The target was the flavodoxin-like domain-containing protein of Intestinibaculum porci.

Target sequence: MSKTIVTYFSATGTTRRVAEKLAQEKQTDILEIKPVIPYTNEDINWQDNESRANREGRDQVEVAMEPLDIRDYDDIYVGFPIWWYTAPRIIFSFFKTHDFSNKTVHLFATSGGSSIQRAQQDLSKAFPQVKIVDAKRY

Starting binder: GRYRMKEKNREKILAVIESFLRAARAGRYYDFDEQVGFEDMDDEDFEAYREESEEIFRKAVELGPSLKDEEEIRARAEELLELI

Co-folded model of the target and the binder:
Amino acid sequence: MSKTIVTYFSATGTTRRVAEKLAQEKQTDILEIKPVIPYTNEDINWQDNESRANREGRDQVEVAMEPLDIRDYDDIYVGFPIWWYTAPRIIFSFFKTHDFSNKTVHLFATSGGSSIQRAQQDLSKAFPQVKIVDAKRY
Amino acid sequence: GRYRMKEKNREKILAVIESFLRAARAGRYYDFDEQVGFEDMDDEDFEAYREESEEIFRKAVELGPSLKDEEEIRARAEELLELI
Repeated sequence: MSKTIVTYFSATGTTRRVAEKLAQEKQTDILEIKPVIPYTNEDINWQDNESRANREGRDQVEVAMEPLDIRDYDDIYVGFPIWWYTAPRIIFSFFKTHDFSNKTVHLFATSGGSSIQRAQQDLSKAFPQVKIVDAKRY
Repeated sequence: GRYRMKEKNREKILAVIESFLRAARAGRYYDFDEQVGFEDMDDEDFEAYREESEEIFRKAVELGPSLKDEEEIRARAEELLELI
């Protein structure tokens, strides 16, 4: 029997509420994908071209994250807010710094209205070895 | 029964729609999920917004460049909110 976990990044709590509901419905463990340096309100001000989140996306920064232990899970849900039509850079750090061999990944995202498709495309291109099997916008 | 969203949640969603219109008016076509206060929104209200949010977003991006000021932004945001 495969073992499932929900993982997620959330800056303002919207993705967290979706992730928590998903984990409850599936009766799974849940772990937060956390940056080593938490985002402040100023860091996520999309209107400021030089805010941390905007700079990270523009410059494709490797965001330092607290490691997660996903070794015992076969199915990994990975949730995030859509930032500029794609995944926040911390999600790229998660895929880069953890072993997804022999695991199935399901993406989910919250957004103001755009689809998750570009995030799925960007992550699949960056990590072709990761088995991303679907993606759902909430 | 006609669905009716709580006023506090309508105000939060209206502010989000205004931000889409304002960004589009400024020539910035963006989606950056930054809505504060949605973590506490009732599931029913959150789901109702989610169901219409793609259409609302698309319309806001289309309409925003034509808007002249904050008064027009508010008025069109209120119209878009009626899709929910």

Every structure and effect reported here came from computational prediction rather than measurement.

## Step 1: E54->Q

E54, in the binder's second helix, formed a salt bridge with target R137. Carrying E54->Q, the binder was predicted to bind worse than the parent, so the substitution was dropped. Glutamine still lay against R137, but losing the charge attraction probably weakened the contact.

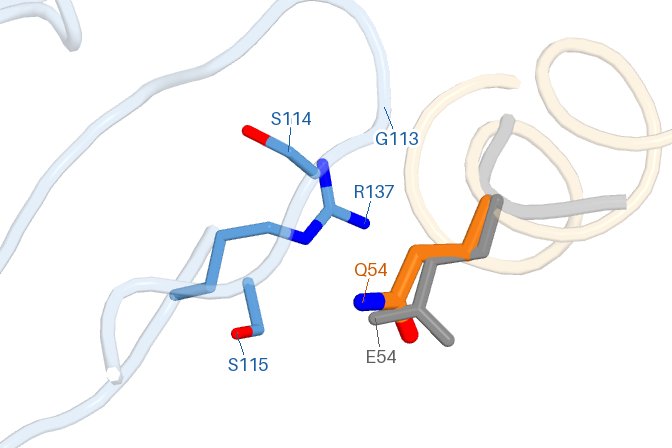
E54->Q near target G113, S114 and R137, with the old side chain gray, the new one orange and target residues blue. Throughout, dashed lines are the polar contacts of just the one model drawn; a bond that most other predictions lack is treated as absent in the text.

## Step 2: Y29->W/E34->T/F46->S/F57->M

In the binder's loop, the Y29 backbone hydrogen-bonded to target Y85, and E34 touched target T12 and I44. In the second helix, F46 rested on target T14, R17 and V18, and F57 on target Y85 and G113. The substitutions rendered the binder far less potent in prediction and were discarded. No reliable complex emerged. Removing two aromatic rings may have cost packing, but no single change could be blamed.

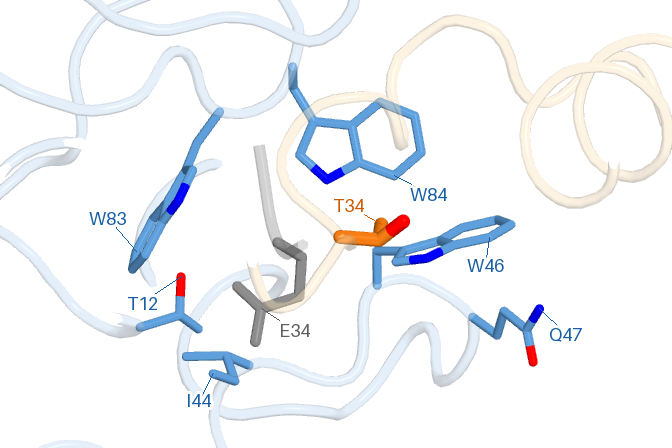
E34->T, overlaid on the parent's pose, near target T12, I44 and W46.

## Step 3: M41->E

Binder loop residue M41 hydrogen-bonded through its backbone to target R17. Predicted affinity following M41->E turned out far lower, and methionine stayed. The variant had no dependable pose. Glutamate has the same backbone groups, so the old contact did not explain the loss.

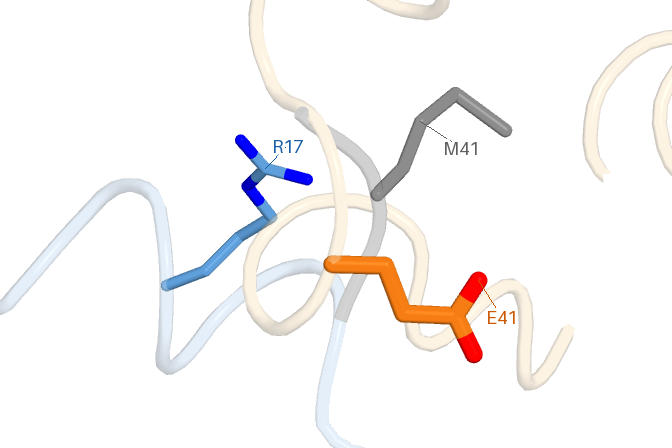
M41->E, overlaid on the parent's pose, beside target R17.

## Step 4: S53->Q

S53, in the binder's second helix, hydrogen-bonded to target R137. Under S53->Q, the modelled interface became much weaker, and the parent was retained. The binder could not be placed with confidence. Glutamine can also accept hydrogen bonds, but may have been too long for this space.

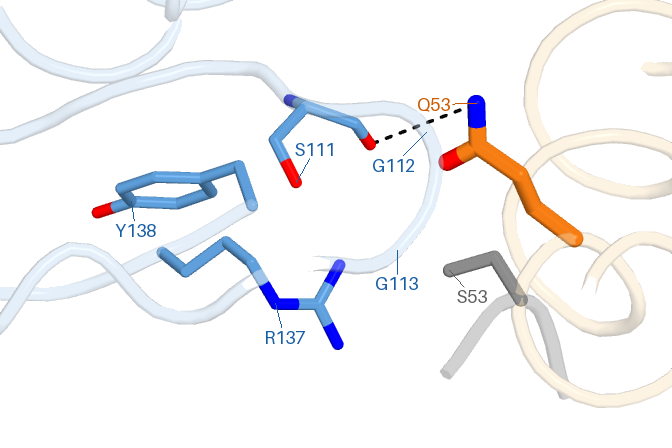
S53->Q near target S111, R137 and Y138.

## Step 5: Y30->H/D31->R/E34->P/F38->Y

All four positions lay in the binder's loop. Y30 touched target W46 and W84, while D31 paired backbones with target W84 and hydrogen-bonded to target G112, G113 and S114. E34 met target T12 and I44, and F38 met target T14 and R17. The set seemed to hurt predicted binding severely and was rejected. No convincing pose remained. Charge reversal at 31 and a rigid proline at 34 were plausible causes, though neither was isolated.

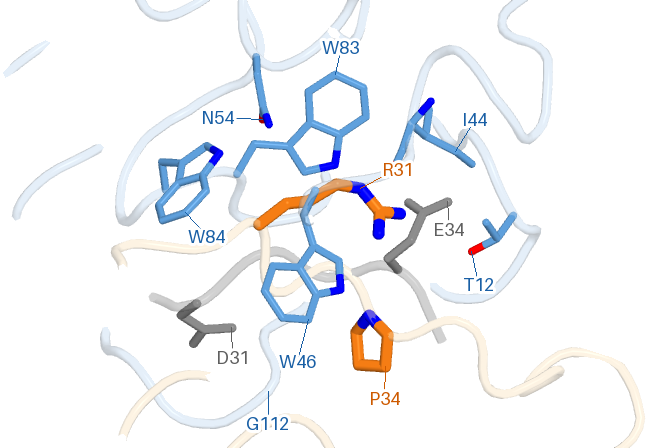
D31->R and E34->P, overlaid on the parent's pose, near target T12, W84 and G112.

## Step 6: G37->S

G37, in the binder's loop, had no steady target contact. Carrying G37->S, the binder was predicted to bind better, and it became the parent. Serine sat against target T12 and hydrogen-bonded to its backbone. Binder Q35 and F38 gained hydrogen bonds to target I44 and T14, respectively, and binder E39 formed a salt bridge with target R16. Replacing flexible glycine with a small polar residue probably settled this whole stretch.

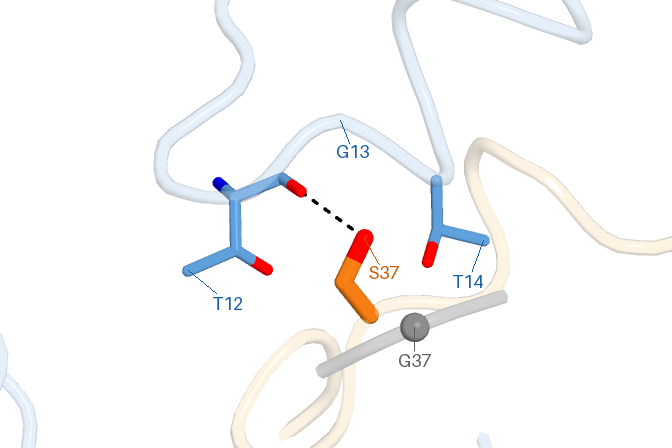
G37->S beside target T12, G13 and T14.

## Step 7: S37->T

Binder S37 now touched target T12 and bonded to its backbone. S37->T rendered the binder much less potent in the model, so serine was kept. The placement became uncertain. Threonine retains the hydroxyl, suggesting that its extra methyl crowded the site or strained the loop.

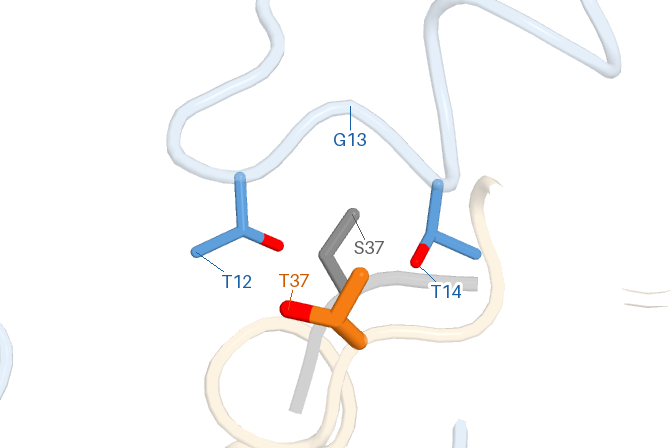
S37->T beside target T12, G13 and T14.

## Step 8: Y29->L

Binder loop residue Y29 reached target Y85 through a backbone hydrogen bond. Computed affinity following Y29->L turned out higher, and the substitution was carried forward. Leucine preserved the bond and also packed against Y85, probably because its smaller, nonpolar side chain fitted the ring better.

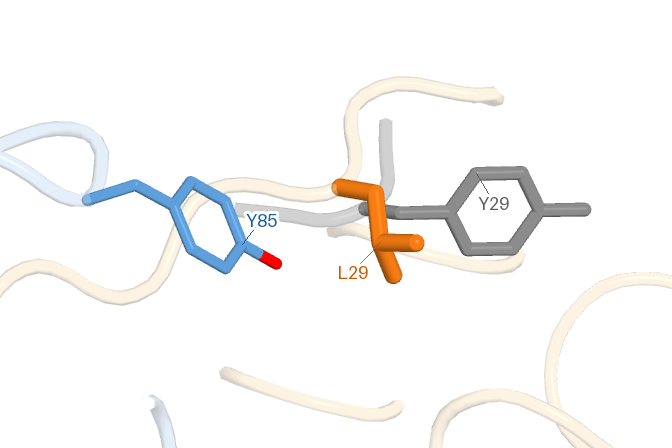
Y29->L beside target Y85.

## Step 9: R50->L

R50, in the binder's second helix, hydrogen-bonded to the backbone of target S111 and leaned on target Y138, close to the like charge of target R137. Under R50->L, the predicted interface became far weaker, and arginine stayed. No reliable pose was found. Arginine's reach and hydrogen bonding apparently outweighed any repulsion.

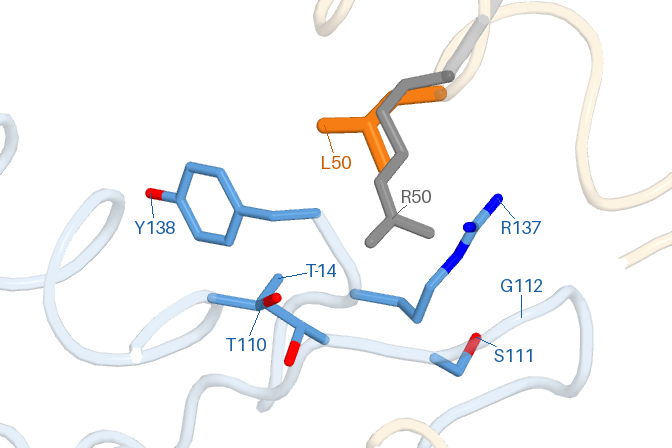
R50->L near target S111, R137 and Y138.

## Step 10: S19->D

S19, in the binder's first helix, only grazed target W46. S19->D seemed to hurt modelled binding badly and was dropped. The complex was no longer well defined. A negative charge beside tryptophan may have been unfavorable, although so faint an original contact explained little.

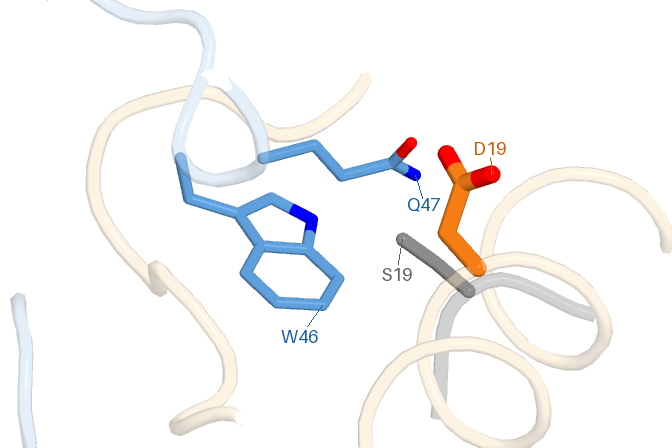
S19->D, overlaid on the parent's pose, near target W46 and Q47.

## Step 11: F20->S

F20, also in the binder's first helix, lay against target G112. Carrying F20->S, the binder was expected to bind far worse than the parent, which was retained. No trustworthy pose resulted. Serine was probably too short to reach the backbone that glycine leaves exposed.

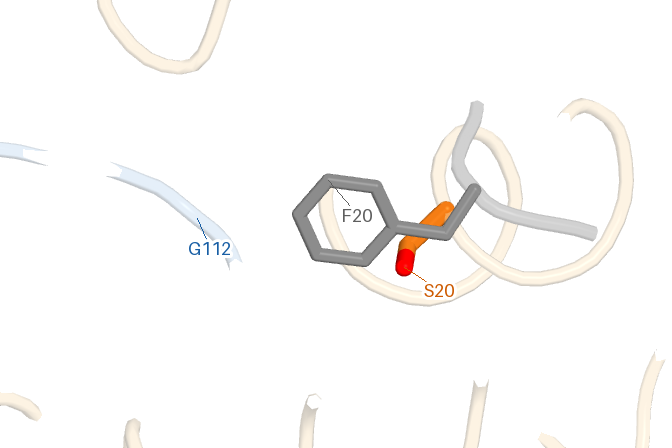
F20->S beside target G112.

## Step 12: Y30->F

Binder loop residue Y30 packed against target W46 and W84. Y30->F rendered the binder far less potent in prediction and was not adopted. Phenylalanine kept both contacts and added a backbone hydrogen bond to target Y85. However, binder D33 lost contacts with target P81 and W83, and binder E34 lost a bond to target T14. The cost may therefore have come from a shift further along the loop.

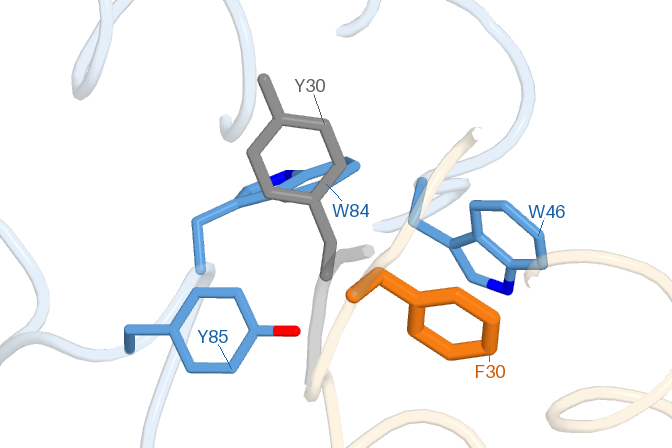
Y30->F near target W46, W84 and Y85.

## Step 13: S19->N/F20->Q/R28->Q/F46->Y

In the binder's first helix, S19 brushed target W46 and F20 touched target G112. Loop residue R28 contacted target W46 and N49, and F46 in the second helix covered target T14, R17 and V18. Predicted affinity following these substitutions turned out higher, and all four entered the parent.

N19 packed on W46, Q20 hydrogen-bonded to the G112 backbone, and Q28 only skimmed target W46 and W84. Y46 gave up T14 but reached target Y138, bonding to its backbone. Binder D31 and F38 lost bonds to target G113 and R17, respectively. The new polar contacts may have outweighed these losses, but credit belonged to the set.

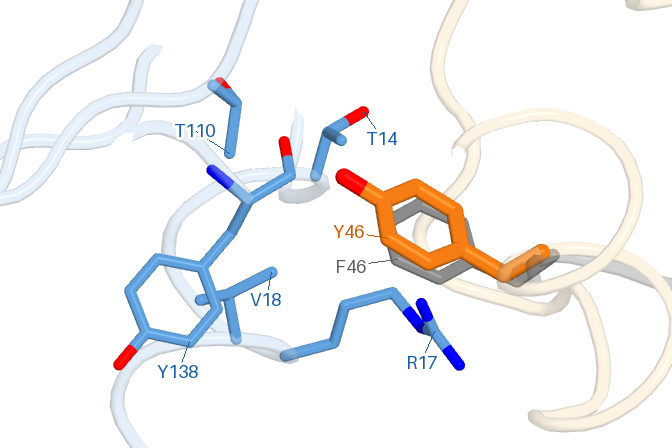
F46->Y near target R17, V18 and Y138.

## Step 14: F32->E

Binder loop residue F32 nestled among target I44, W46, A53, W83 and W84. Under F32->E, the computed interface became weaker, so phenylalanine stayed. Glutamate merely brushed W46. Despite some gains elsewhere, binder N19 and A23 lost W46, and binder D31 lost its backbone pairing with W84. A carboxylate probably could not replace a ring in this hydrophobic pocket.

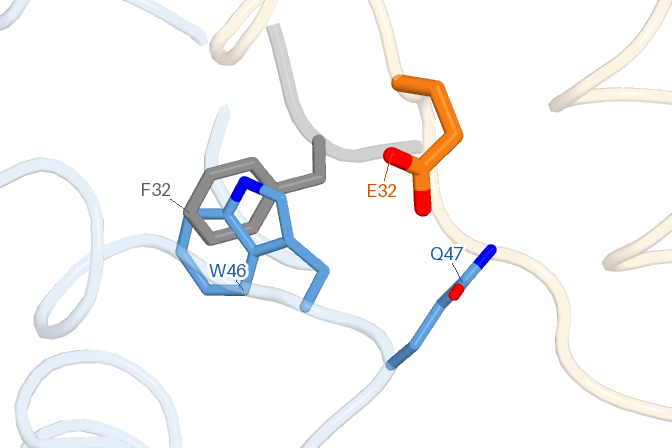
F32->E near target W46 and Q47, with the old binder laid onto the new pose.

## Step 15: F38->W

Binder loop residue F38 rested on target T14 and bonded to it through its backbone. F38->W seemed to hurt predicted binding greatly and was discarded. Tryptophan still packed on and hydrogen-bonded to T14, added a backbone bond to target R17, and was accompanied by new contacts elsewhere. These contacts did not explain the outcome.

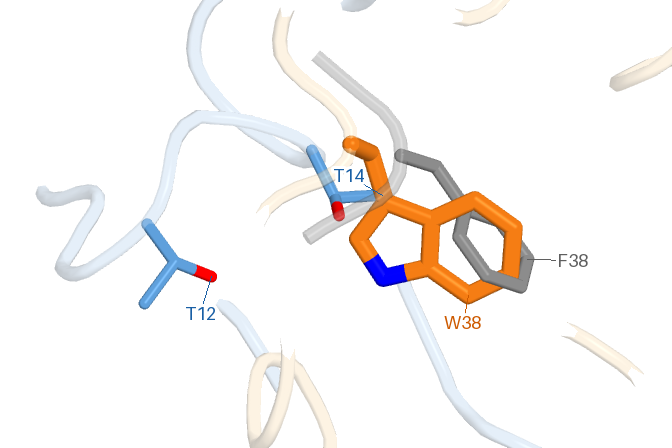
F38->W beside target T12 and T14.

## Step 16: Y30->F

In the current parent, binder Y30 only lightly touched target W84 and Y85. Carrying Y30->F, the binder was predicted to bind about like the parent, and tyrosine remained. Phenylalanine packed on W84, while binder D31 gained contacts with target G112 and G113. The contrast with step 12 suggested that this substitution's effect depended on the surrounding sequence.

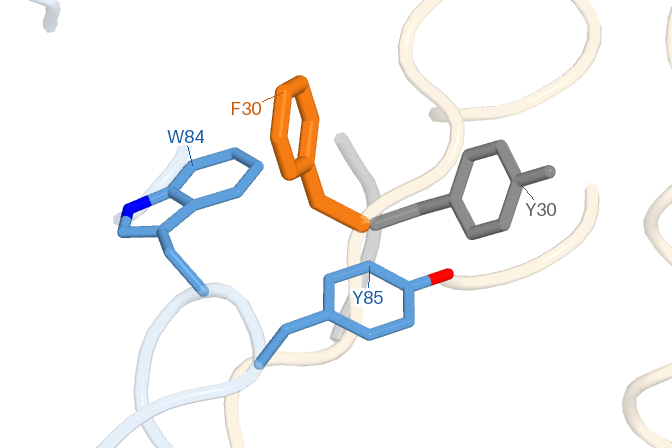
Y30->F beside target W84 and Y85.

## Step 17: S37->E

Binder S37 still lay against target T12, bonded to its backbone. S37->E rendered the binder far less potent in the model and was rejected. Glutamate touched T12 without the hydrogen bond, and binder Q35 lost its bond to the backbone of target W46. Together with the glycine and threonine results, this suggested a site suited to a small, unbranched hydrogen-bond donor.

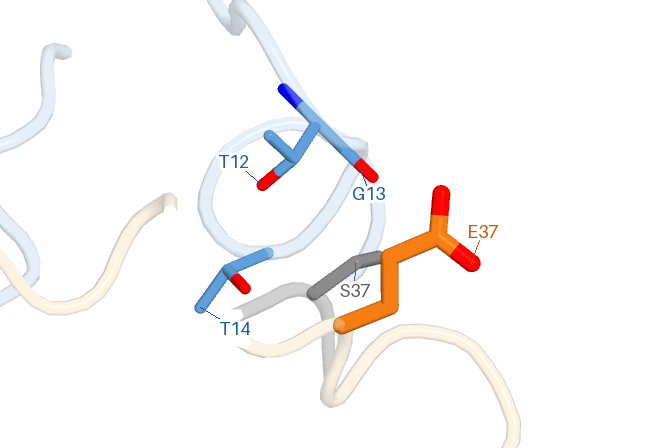
S37->E beside target T12, G13 and T14.

## Step 18: D31->N/E34->I/F38->H/E39->S

In the binder's loop, D31 bonded to target W84 and S114, and E34 by now made a web of hydrogen bonds with target S10 through T15. F38 rested on target T14, and E39 formed a salt bridge with target R16. Predicted affinity following the substitutions turned out far lower, and the parent stood. No credible pose survived. Removing three carboxylates probably dismantled much of the polar interface, though their separate contributions were unknown.

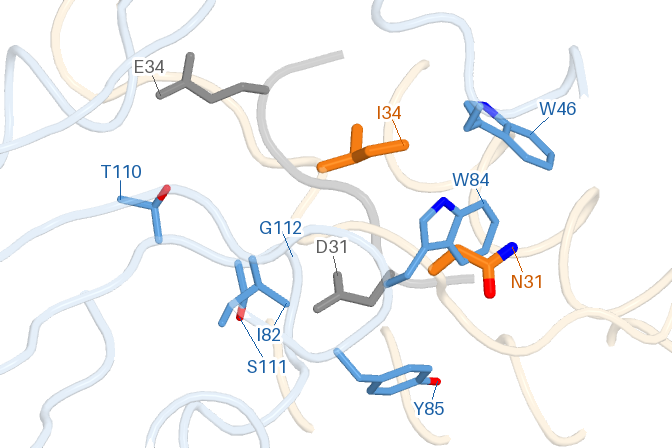
D31->N and E34->I, overlaid on the parent's pose, near target W84, Y85 and G112.

## What the target wanted

The best design came from step 13 and carried S19->N/F20->Q/R28->Q/Y29->L/G37->S/F46->Y. It had a confidently modelled interface and was predicted to bind far better than the start.

Final binder: GRYRMKEKNREKILAVIENQLRAARAGQLYDFDEQVSFEDMDDEDYEAYREESEEIFRKAVELGPSLKDEEEIRARAEELLELI

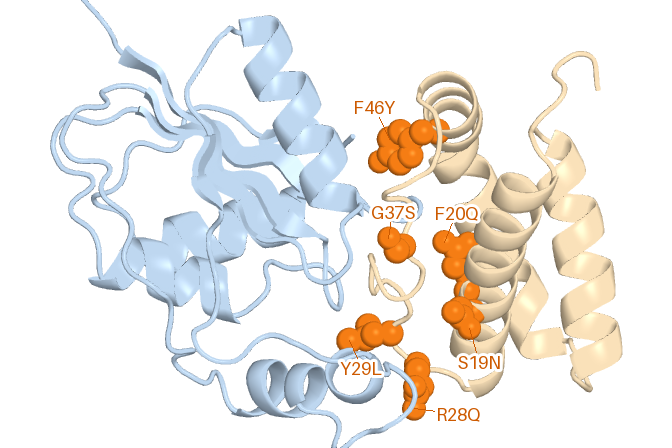
The final complex, with the target pale blue, the binder pale orange and side chains that differ from the start as orange spheres.

The predictions favored an interface centered on the binder's loop. They preferred aromatic F32 in the pocket around target W46, W83 and W84, leucine at 29 against target Y85, and serine at 37 against target T12. Binder D31, D33 and E34 bonded to target S114, T110 and the S10 to T15 segment, respectively, while binder E39 and D43 paired with target R16, R17 and K21. Support for these acidic residues came from contacts or grouped substitutions only.

On the binder's helices, the predictions favored long, hydrogen-bonding R50 and small S53 near target R137, with E54 retained although its salt bridge was absent from the final model. Neutral amides at 19 and 20 and tyrosine at 46 were favored as part of a set.

The changes to avoid, by these predictions, were added negative charge at binder positions 19, 32, 37 or 41, larger side chains at 37, 38 or 53, serine at 20 and leucine at 50. Even removing the Y30 hydroxyl was at best neutral.